User: Here is the target, ferrous iron transport protein A from Neptunomonas: MTLDSLARGQSRKIVDICGSGDFRQRLATLGILRGQVIQLSAVSPWGNPKVYQLGRQKICLRNEEAVCIQVADND

And here is the starting binder, a nanobody: QLQLVESGGGLVQAGGSLRLSCTASGSTDDMGWFRQGPGKEREFVAVITRYGGRAYYADSVKGRFTISRDNAKNTLYLQMNSLKSEDTAVYYCAALKSGPYSVETVWGKGTRVTVSS

Where do they meet?

Expert: Mainly at a target loop containing Pro45 and Trp46. Binder Asp30, Phe34, Phe44, Val47, Ala94 and Leu96 surround the tryptophan, while binder Pro100 pairs with the backbone of Cys60 in a target strand. Numbering is sequential along each chain, not by an antibody scheme. Every structure here, and every gain, loss or tie, is computed rather than measured.

User: Each trial mutates the best binder so far, the parent sequence. The first combines p.Thr49Ile, p.Arg50Lys, p.Leu96Glu and p.Lys97Arg. Of these residues, only Leu96 makes steady contact, with target Ser44 and Trp46. How should the variant rank?

Expert: Below the parent sequence in predicted binding, with no reliable pose. A charge beside the target's tryptophan may be costly, but no single mutation can be blamed.

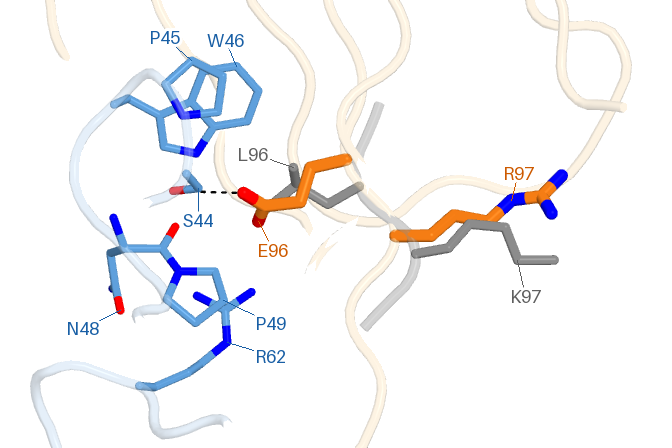
Mutations p.Leu96Glu and p.Lys97Arg near target Ser44 and Trp46, with old side chains gray, new ones orange and target residues blue. Only one of the repeated predictions is pictured each time, with dashes for its possible hydrogen bonds; the discussion ignores those that don't recur across predictions.

User: Val103 rests on target Pro49. Does p.Val103Leu make the binder stickier?

Expert: No, it is predicted to be about equally sticky, so valine stays. Leucine also reaches target Ser44 and Val51, and binder Leu96 meets target Pro49, without evident benefit.

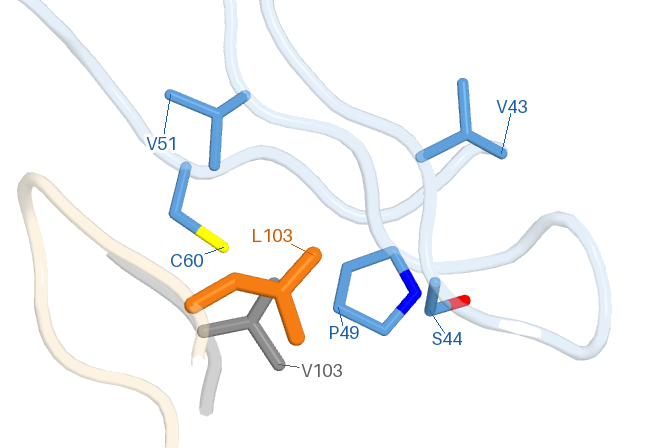
Mutation p.Val103Leu beside target Ser44, Pro49 and Val51.

User: Tyr101 grazes target Leu30, Val51 and Lys58 through Cys60. Is binding preserved, improved or reduced following p.Tyr101Arg?

Expert: Preserved, by prediction, and the parent sequence stands. Arginine hydrogen-bonds to target Gln57 and lies against Lys58, perhaps making up for the lost ring.

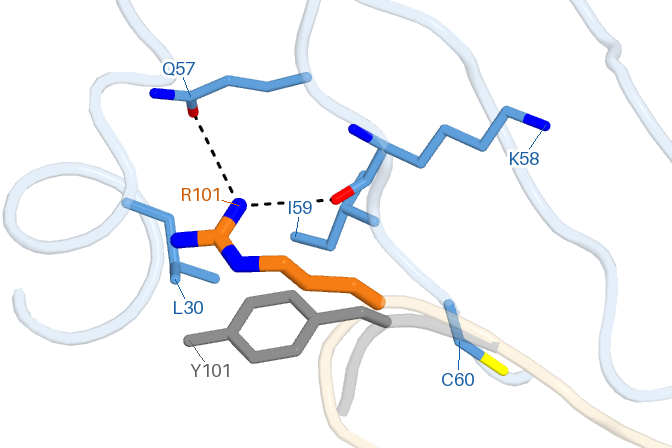
Mutation p.Tyr101Arg with target Gln57 and Lys58.

User: Ser102 only brushes target Val51 and Cys60. Would p.Ser102Gly tighten or loosen the grip?

Expert: Loosen it greatly, according to the modelling, which finds no dependable pose. Glycine may leave the binding loop too flexible to hold its shape.

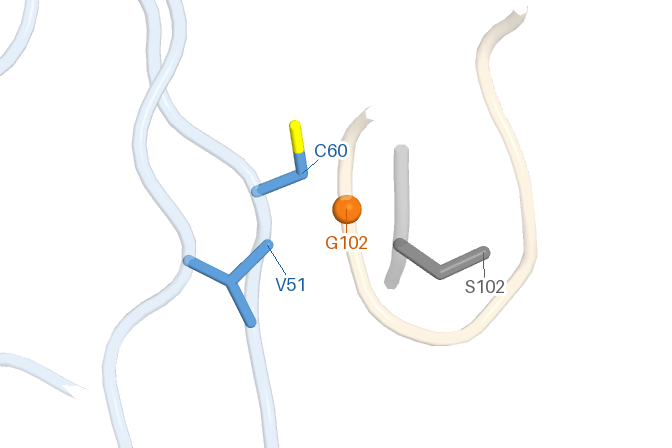
Mutation p.Ser102Gly laid onto the earlier pose, near target Val51 and Cys60.

User: Would p.Ser102Thr, at that same light contact, make binding worse or better?

Expert: Neither, in the predictions, so serine remains. Threonine brushes the same target residues, and its small hydroxyl side chain probably supports the loop much as serine does.

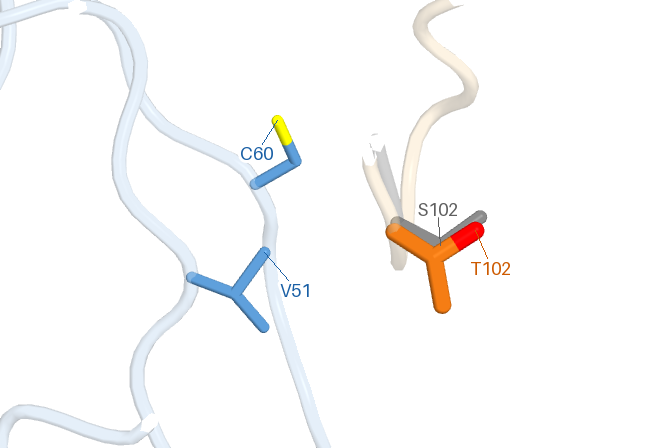
Mutation p.Ser102Thr beside target Val51 and Cys60.

User: Binder Asp30 leans on target Trp46 and forms a salt bridge with Arg62. Is p.Asp30Asn beneficial, detrimental or neutral?

Expert: Strongly detrimental to predicted binding, with no trustworthy pose. Asparagine keeps the size but removes the charge, which suggests that the salt bridge matters.

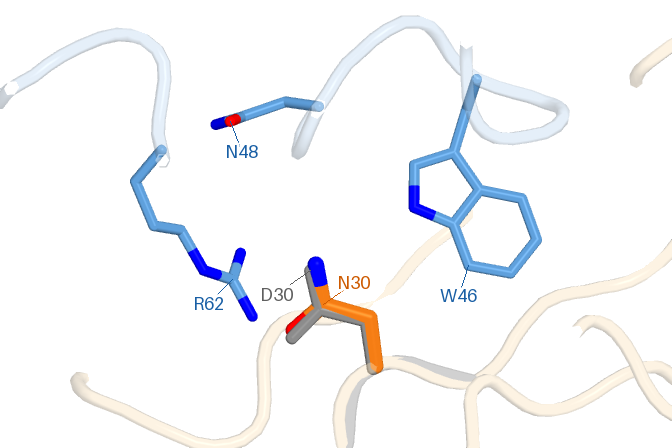
Mutation p.Asp30Asn overlaid on the earlier pose, with target Trp46 and Arg62.

User: Val47 touches target Trp46. Where does p.Val47Tyr rank against the parent sequence?

Expert: Above it in predicted binding, so this variant becomes the parent sequence. Tyrosine contacts the same tryptophan, and its broad ring may enclose it more fully.

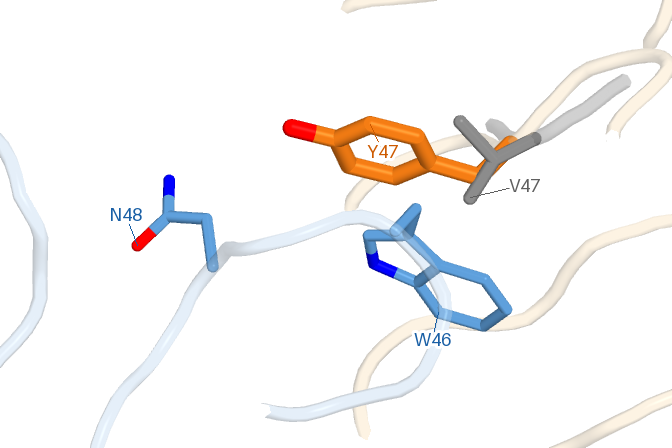
Mutation p.Val47Tyr next to target Trp46 and Asn48.

User: Ala94 also sits against target Trp46. Is the binder stickier with p.Ala94Lys?

Expert: No, it is expected to be far less sticky, and its placement is uncertain. A long, charged side chain probably suits this largely nonpolar pocket poorly.

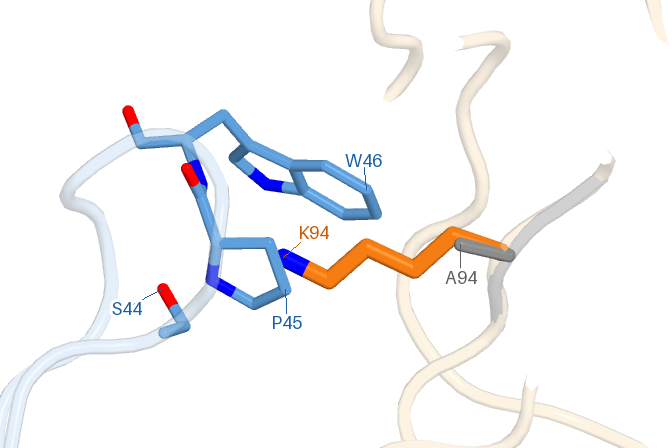
Mutation p.Ala94Lys placed on the earlier pose, by target Pro45 and Trp46.

User: Ser98 has no consistent target contact. Does p.Ser98Tyr preserve, improve or reduce binding?

Expert: It improves predicted binding and joins the parent sequence. Tyrosine covers target Pro49 and hydrogen-bonds to Arg62, apparently spanning a gap that serine cannot.

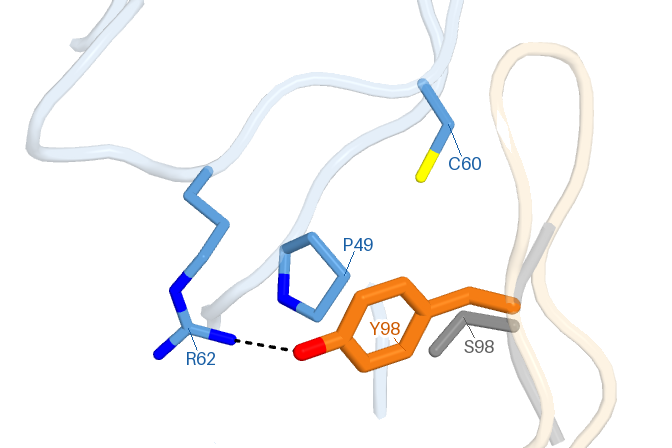
Mutation p.Ser98Tyr with target Pro49 and Arg62.

User: With Tyr98 engaging target Pro49 and Arg62, would p.Tyr98Gln tighten or loosen the hold?

Expert: Loosen it, the calculations indicate. Glutamine touches target Pro49 and Cys60 but lacks the bond to Arg62. Its polar amide may be a poorer partner for proline than a ring is.

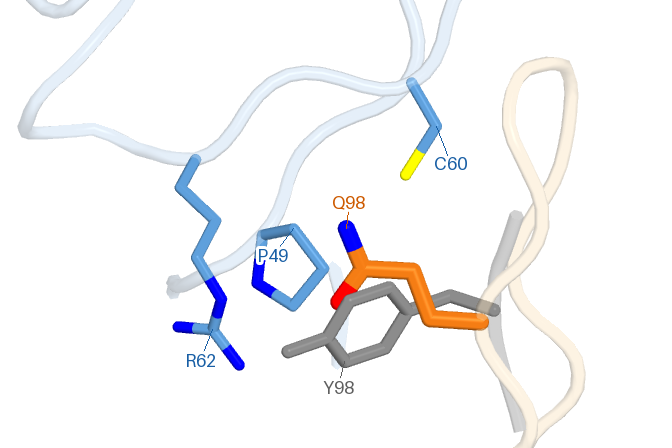
Mutation p.Tyr98Gln near target Pro49, Cys60 and Arg62.

User: Gly32 is just within reach of target Trp46. Hypothetically, would p.Gly32Ile make binding worse or better?

Expert: Far worse, as modelled, and no convincing pose emerges. Having no side chain here may be what leaves room for the tryptophan.

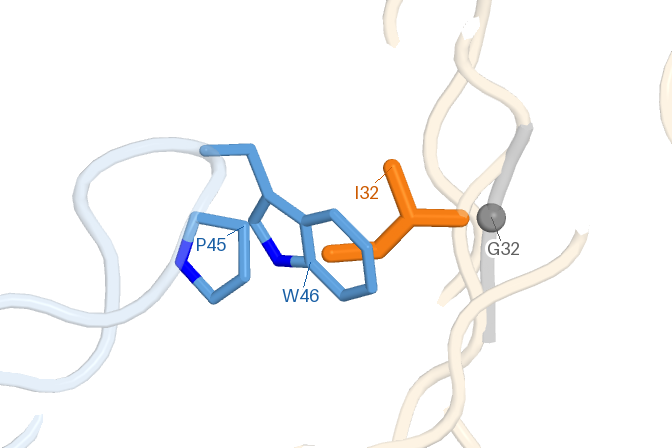
Mutation p.Gly32Ile superimposed on the earlier pose, beside target Pro45 and Trp46.

User: Tyr101 now skims target Leu30, Val51 and Gln57 through Cys60. Choose a label for p.Tyr101Trp: beneficial, detrimental or neutral.

Expert: Detrimental, with a large predicted loss. Tryptophan settles against target Lys58, which does not explain the drop. Since flexible arginine is tolerated, the rigid double ring may be hard to accommodate.

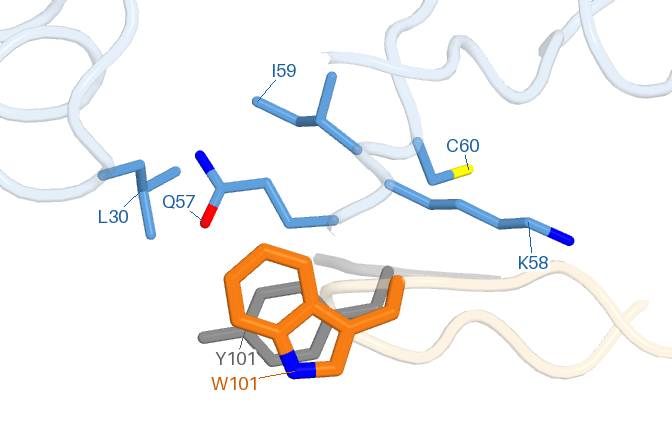
Mutation p.Tyr101Trp alongside target Leu30, Gln57 and Lys58.

User: Tyr98 still contacts target Pro49 and bonds to Arg62. How should p.Tyr98Ile be ranked?

Expert: Above the parent sequence in computed binding, and it is carried forward. Isoleucine keeps the contact with target Pro49, and binder Val103 gains one with target Ser44. The hydrogen bond is gone, so nonpolar packing seems to count for more here, consistent with glutamine's result.

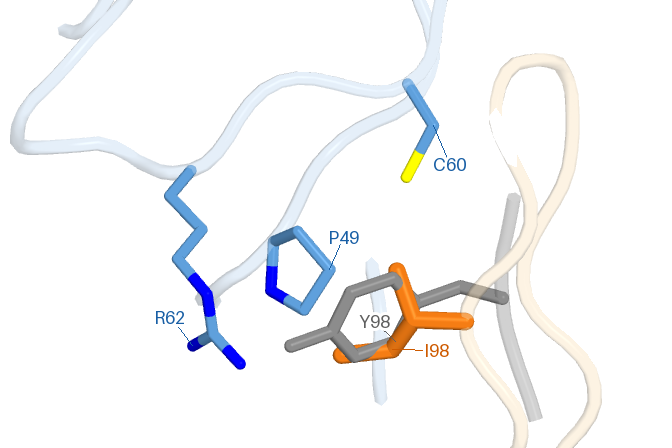
Mutation p.Tyr98Ile beside target Pro49 and Arg62.

User: Val103 now lies against target Ser44 and Pro49. Does p.Val103Tyr make the binder stickier?

Expert: No, predicted stickiness is about the same, and valine stays. Tyrosine hydrogen-bonds to the backbone of target Val43 and Ser44 and contacts both, plus Val51 and Cys60. Binder Leu96 loses target Ser44, possibly offsetting the gain.

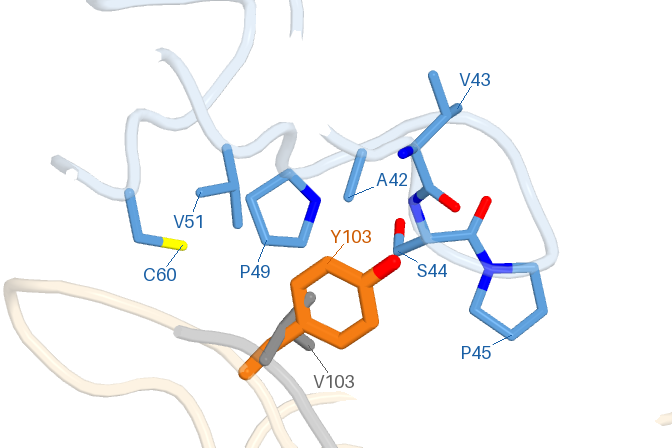
Mutation p.Val103Tyr among target Val43, Ser44, Val51 and Cys60.

User: Ala94 borders target Trp46. Is binding preserved, improved or reduced after p.Ala94Met?

Expert: Sharply reduced, in the predictions. Methionine presses on target Pro45 and Trp46, while binder Leu96 loses target Ser44 and Pro45, and binder Val103 also loses Ser44. The added bulk may crowd the pocket as it is currently lined.

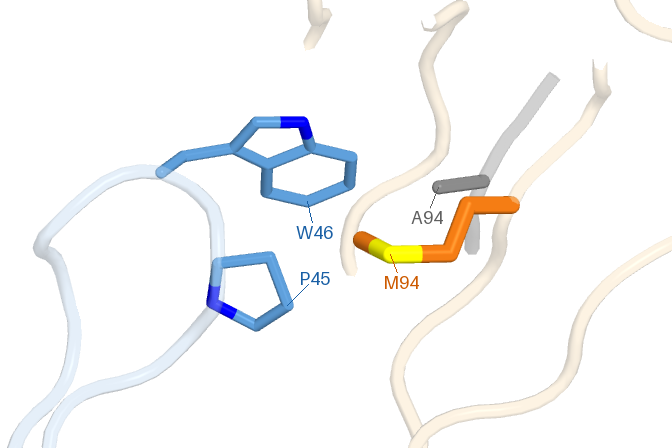
Mutation p.Ala94Met next to target Pro45 and Trp46.

User: Consider p.Tyr47Val, p.Ala94Met, p.Pro100Ile and p.Val103Tyr together. Tyr47 and Ala94 touch target Trp46, Pro100 shares a backbone hydrogen bond with target Cys60, and Val103 meets target Ser44 and Pro49. Would the grip tighten or loosen?

Expert: It is predicted to tighten, and all four enter the parent sequence. Ile100 keeps the backbone bond and reaches Leu30 in a target helix. Tyr103 bonds to the backbone of target Val43 and Ser44 and spreads over Ala42, Pro49, Val51 and Cys60.

Around target Trp46, Val47 keeps contact, Met94 only grazes it, and binder Asp30 adds a hydrogen bond and Tyr56 a packing contact. Binder Leu96 draws back from that target loop. The smaller Val47 may make room for methionine, but this trial cannot assign credit.

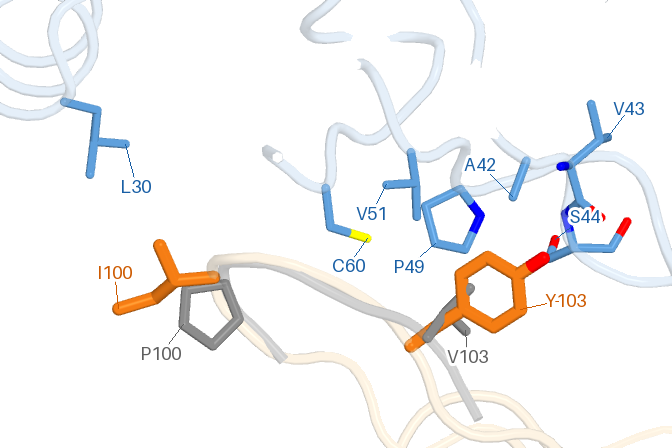
Mutations p.Val103Tyr and p.Pro100Ile with target Leu30, Val43, Ser44 and Cys60.

User: Tyr56 now flanks target Trp46. Would p.Tyr56Val make binding worse or better?

Expert: Neither, as computed, so tyrosine is retained. Valine still reaches the tryptophan, and binder Arg54 gains a salt bridge with target Glu64. The ring may be dispensable, or the bridge may compensate.

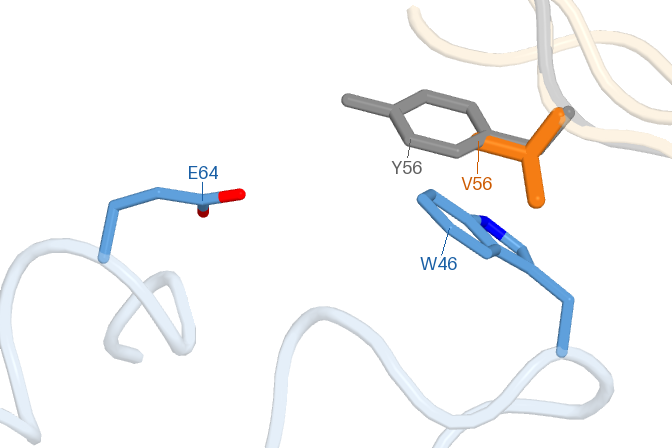
Mutation p.Tyr56Val with target Trp46 and Glu64.

User: Val47 contacts target Trp46, Leu96 skims that target loop, Ile100 engages target Leu30 and Cys60, and Ser102 brushes target Val51 and Cys60. Together, are p.Val47Ser, p.Leu96Ile, p.Ile100Leu and p.Ser102Asn beneficial, detrimental or neutral?

Expert: Highly detrimental to expected binding. Ser47 and Asn102 keep similar contacts, Ile96 meets target Trp46 and Pro49, and Leu100 retains the backbone bond but loses target Leu30. Binder Met94 closes on target Pro45 and Trp46, and Ile98 on target Arg62. Target Trp46 loses its Asp30 hydrogen bond and Tyr56 contact, and target Ala42 loses Tyr103. The pocket seems disturbed, though no one cause is isolated.

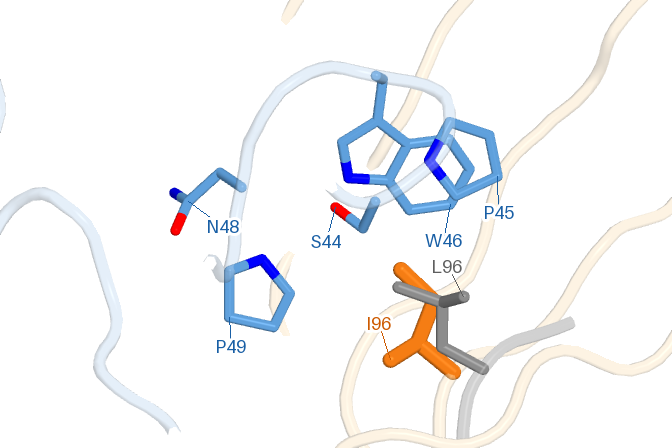
Mutation p.Leu96Ile near target Trp46 and Pro49.

User: Starting from those same four residues and contacts, how does the combination of p.Val47Tyr, p.Leu96Asp, p.Ile100Pro and p.Ser102Thr rank?

Expert: Far below the parent sequence in predicted binding. Tyr47 touches target Trp46, Asp96 and Thr102 make only glancing contacts, and Pro100 keeps the backbone bond while binder Tyr101 takes over target Leu30. Met94 again presses on target Pro45 and Trp46, and binder Asp30, Tyr56 and Tyr103 suffer the same losses as in the previous trial. Crowding from pairing Tyr47 with Met94 could contribute, as could the charge at 96.

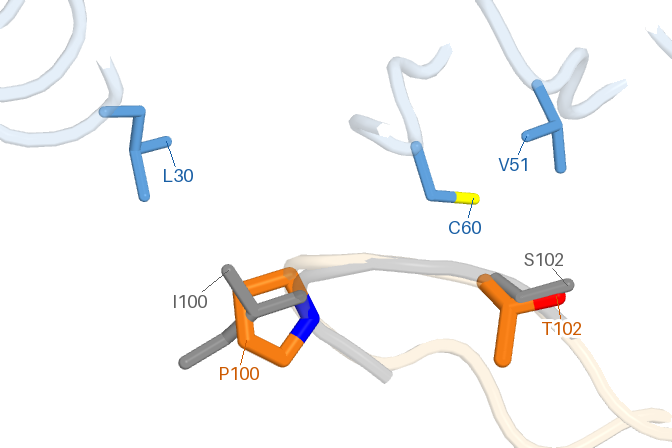
Mutations p.Ile100Pro and p.Ser102Thr by target Leu30, Val51 and Cys60.

User: Which design ranks best overall?

Expert: The one that differs from the start by p.Ala94Met, p.Ser98Ile, p.Pro100Ile and p.Val103Tyr, and is predicted to bind far better: QLQLVESGGGLVQAGGSLRLSCTASGSTDDMGWFRQGPGKEREFVAVITRYGGRAYYADSVKGRFTISRDNAKNTLYLQMNSLKSEDTAVYYCMALKIGIYSYETVWGKGTRVTVSS

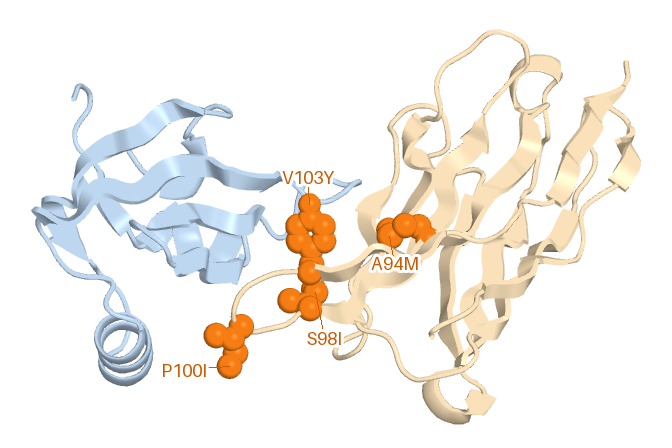
The final complex, with the target pale blue, the binder pale orange and side chains that differ from the start as orange spheres.

User: What does this target want from a binder?

Expert: The predictions favor a roomy, largely nonpolar pocket for target Pro45 and Trp46, lined by binder Phe34, Phe44, Val47, Tyr56, Thr105 and Trp107, with a negative charge at binder position 30 to meet target Arg62. Tyrosine at 47 helps alongside Ala94, whereas Met94 fares well only in designs with Val47.

Along the binder's long loop, they favor nonpolar isoleucine at 98 against target Pro49, and serine or threonine at 102. Position 100 pairs with the backbone of target Cys60, and 101 accepts tyrosine or arginine. Ile100 and Tyr103 widen the interface, although their benefit appears only within a combination.

They disfavor removing the binder's charge at 30, bulk at 32, lysine at 94, glutamine at 98, tryptophan at 101, glycine at 102, and Tyr47 together with Met94. Acidic residues at 96 are also suspect, though they are never tested alone.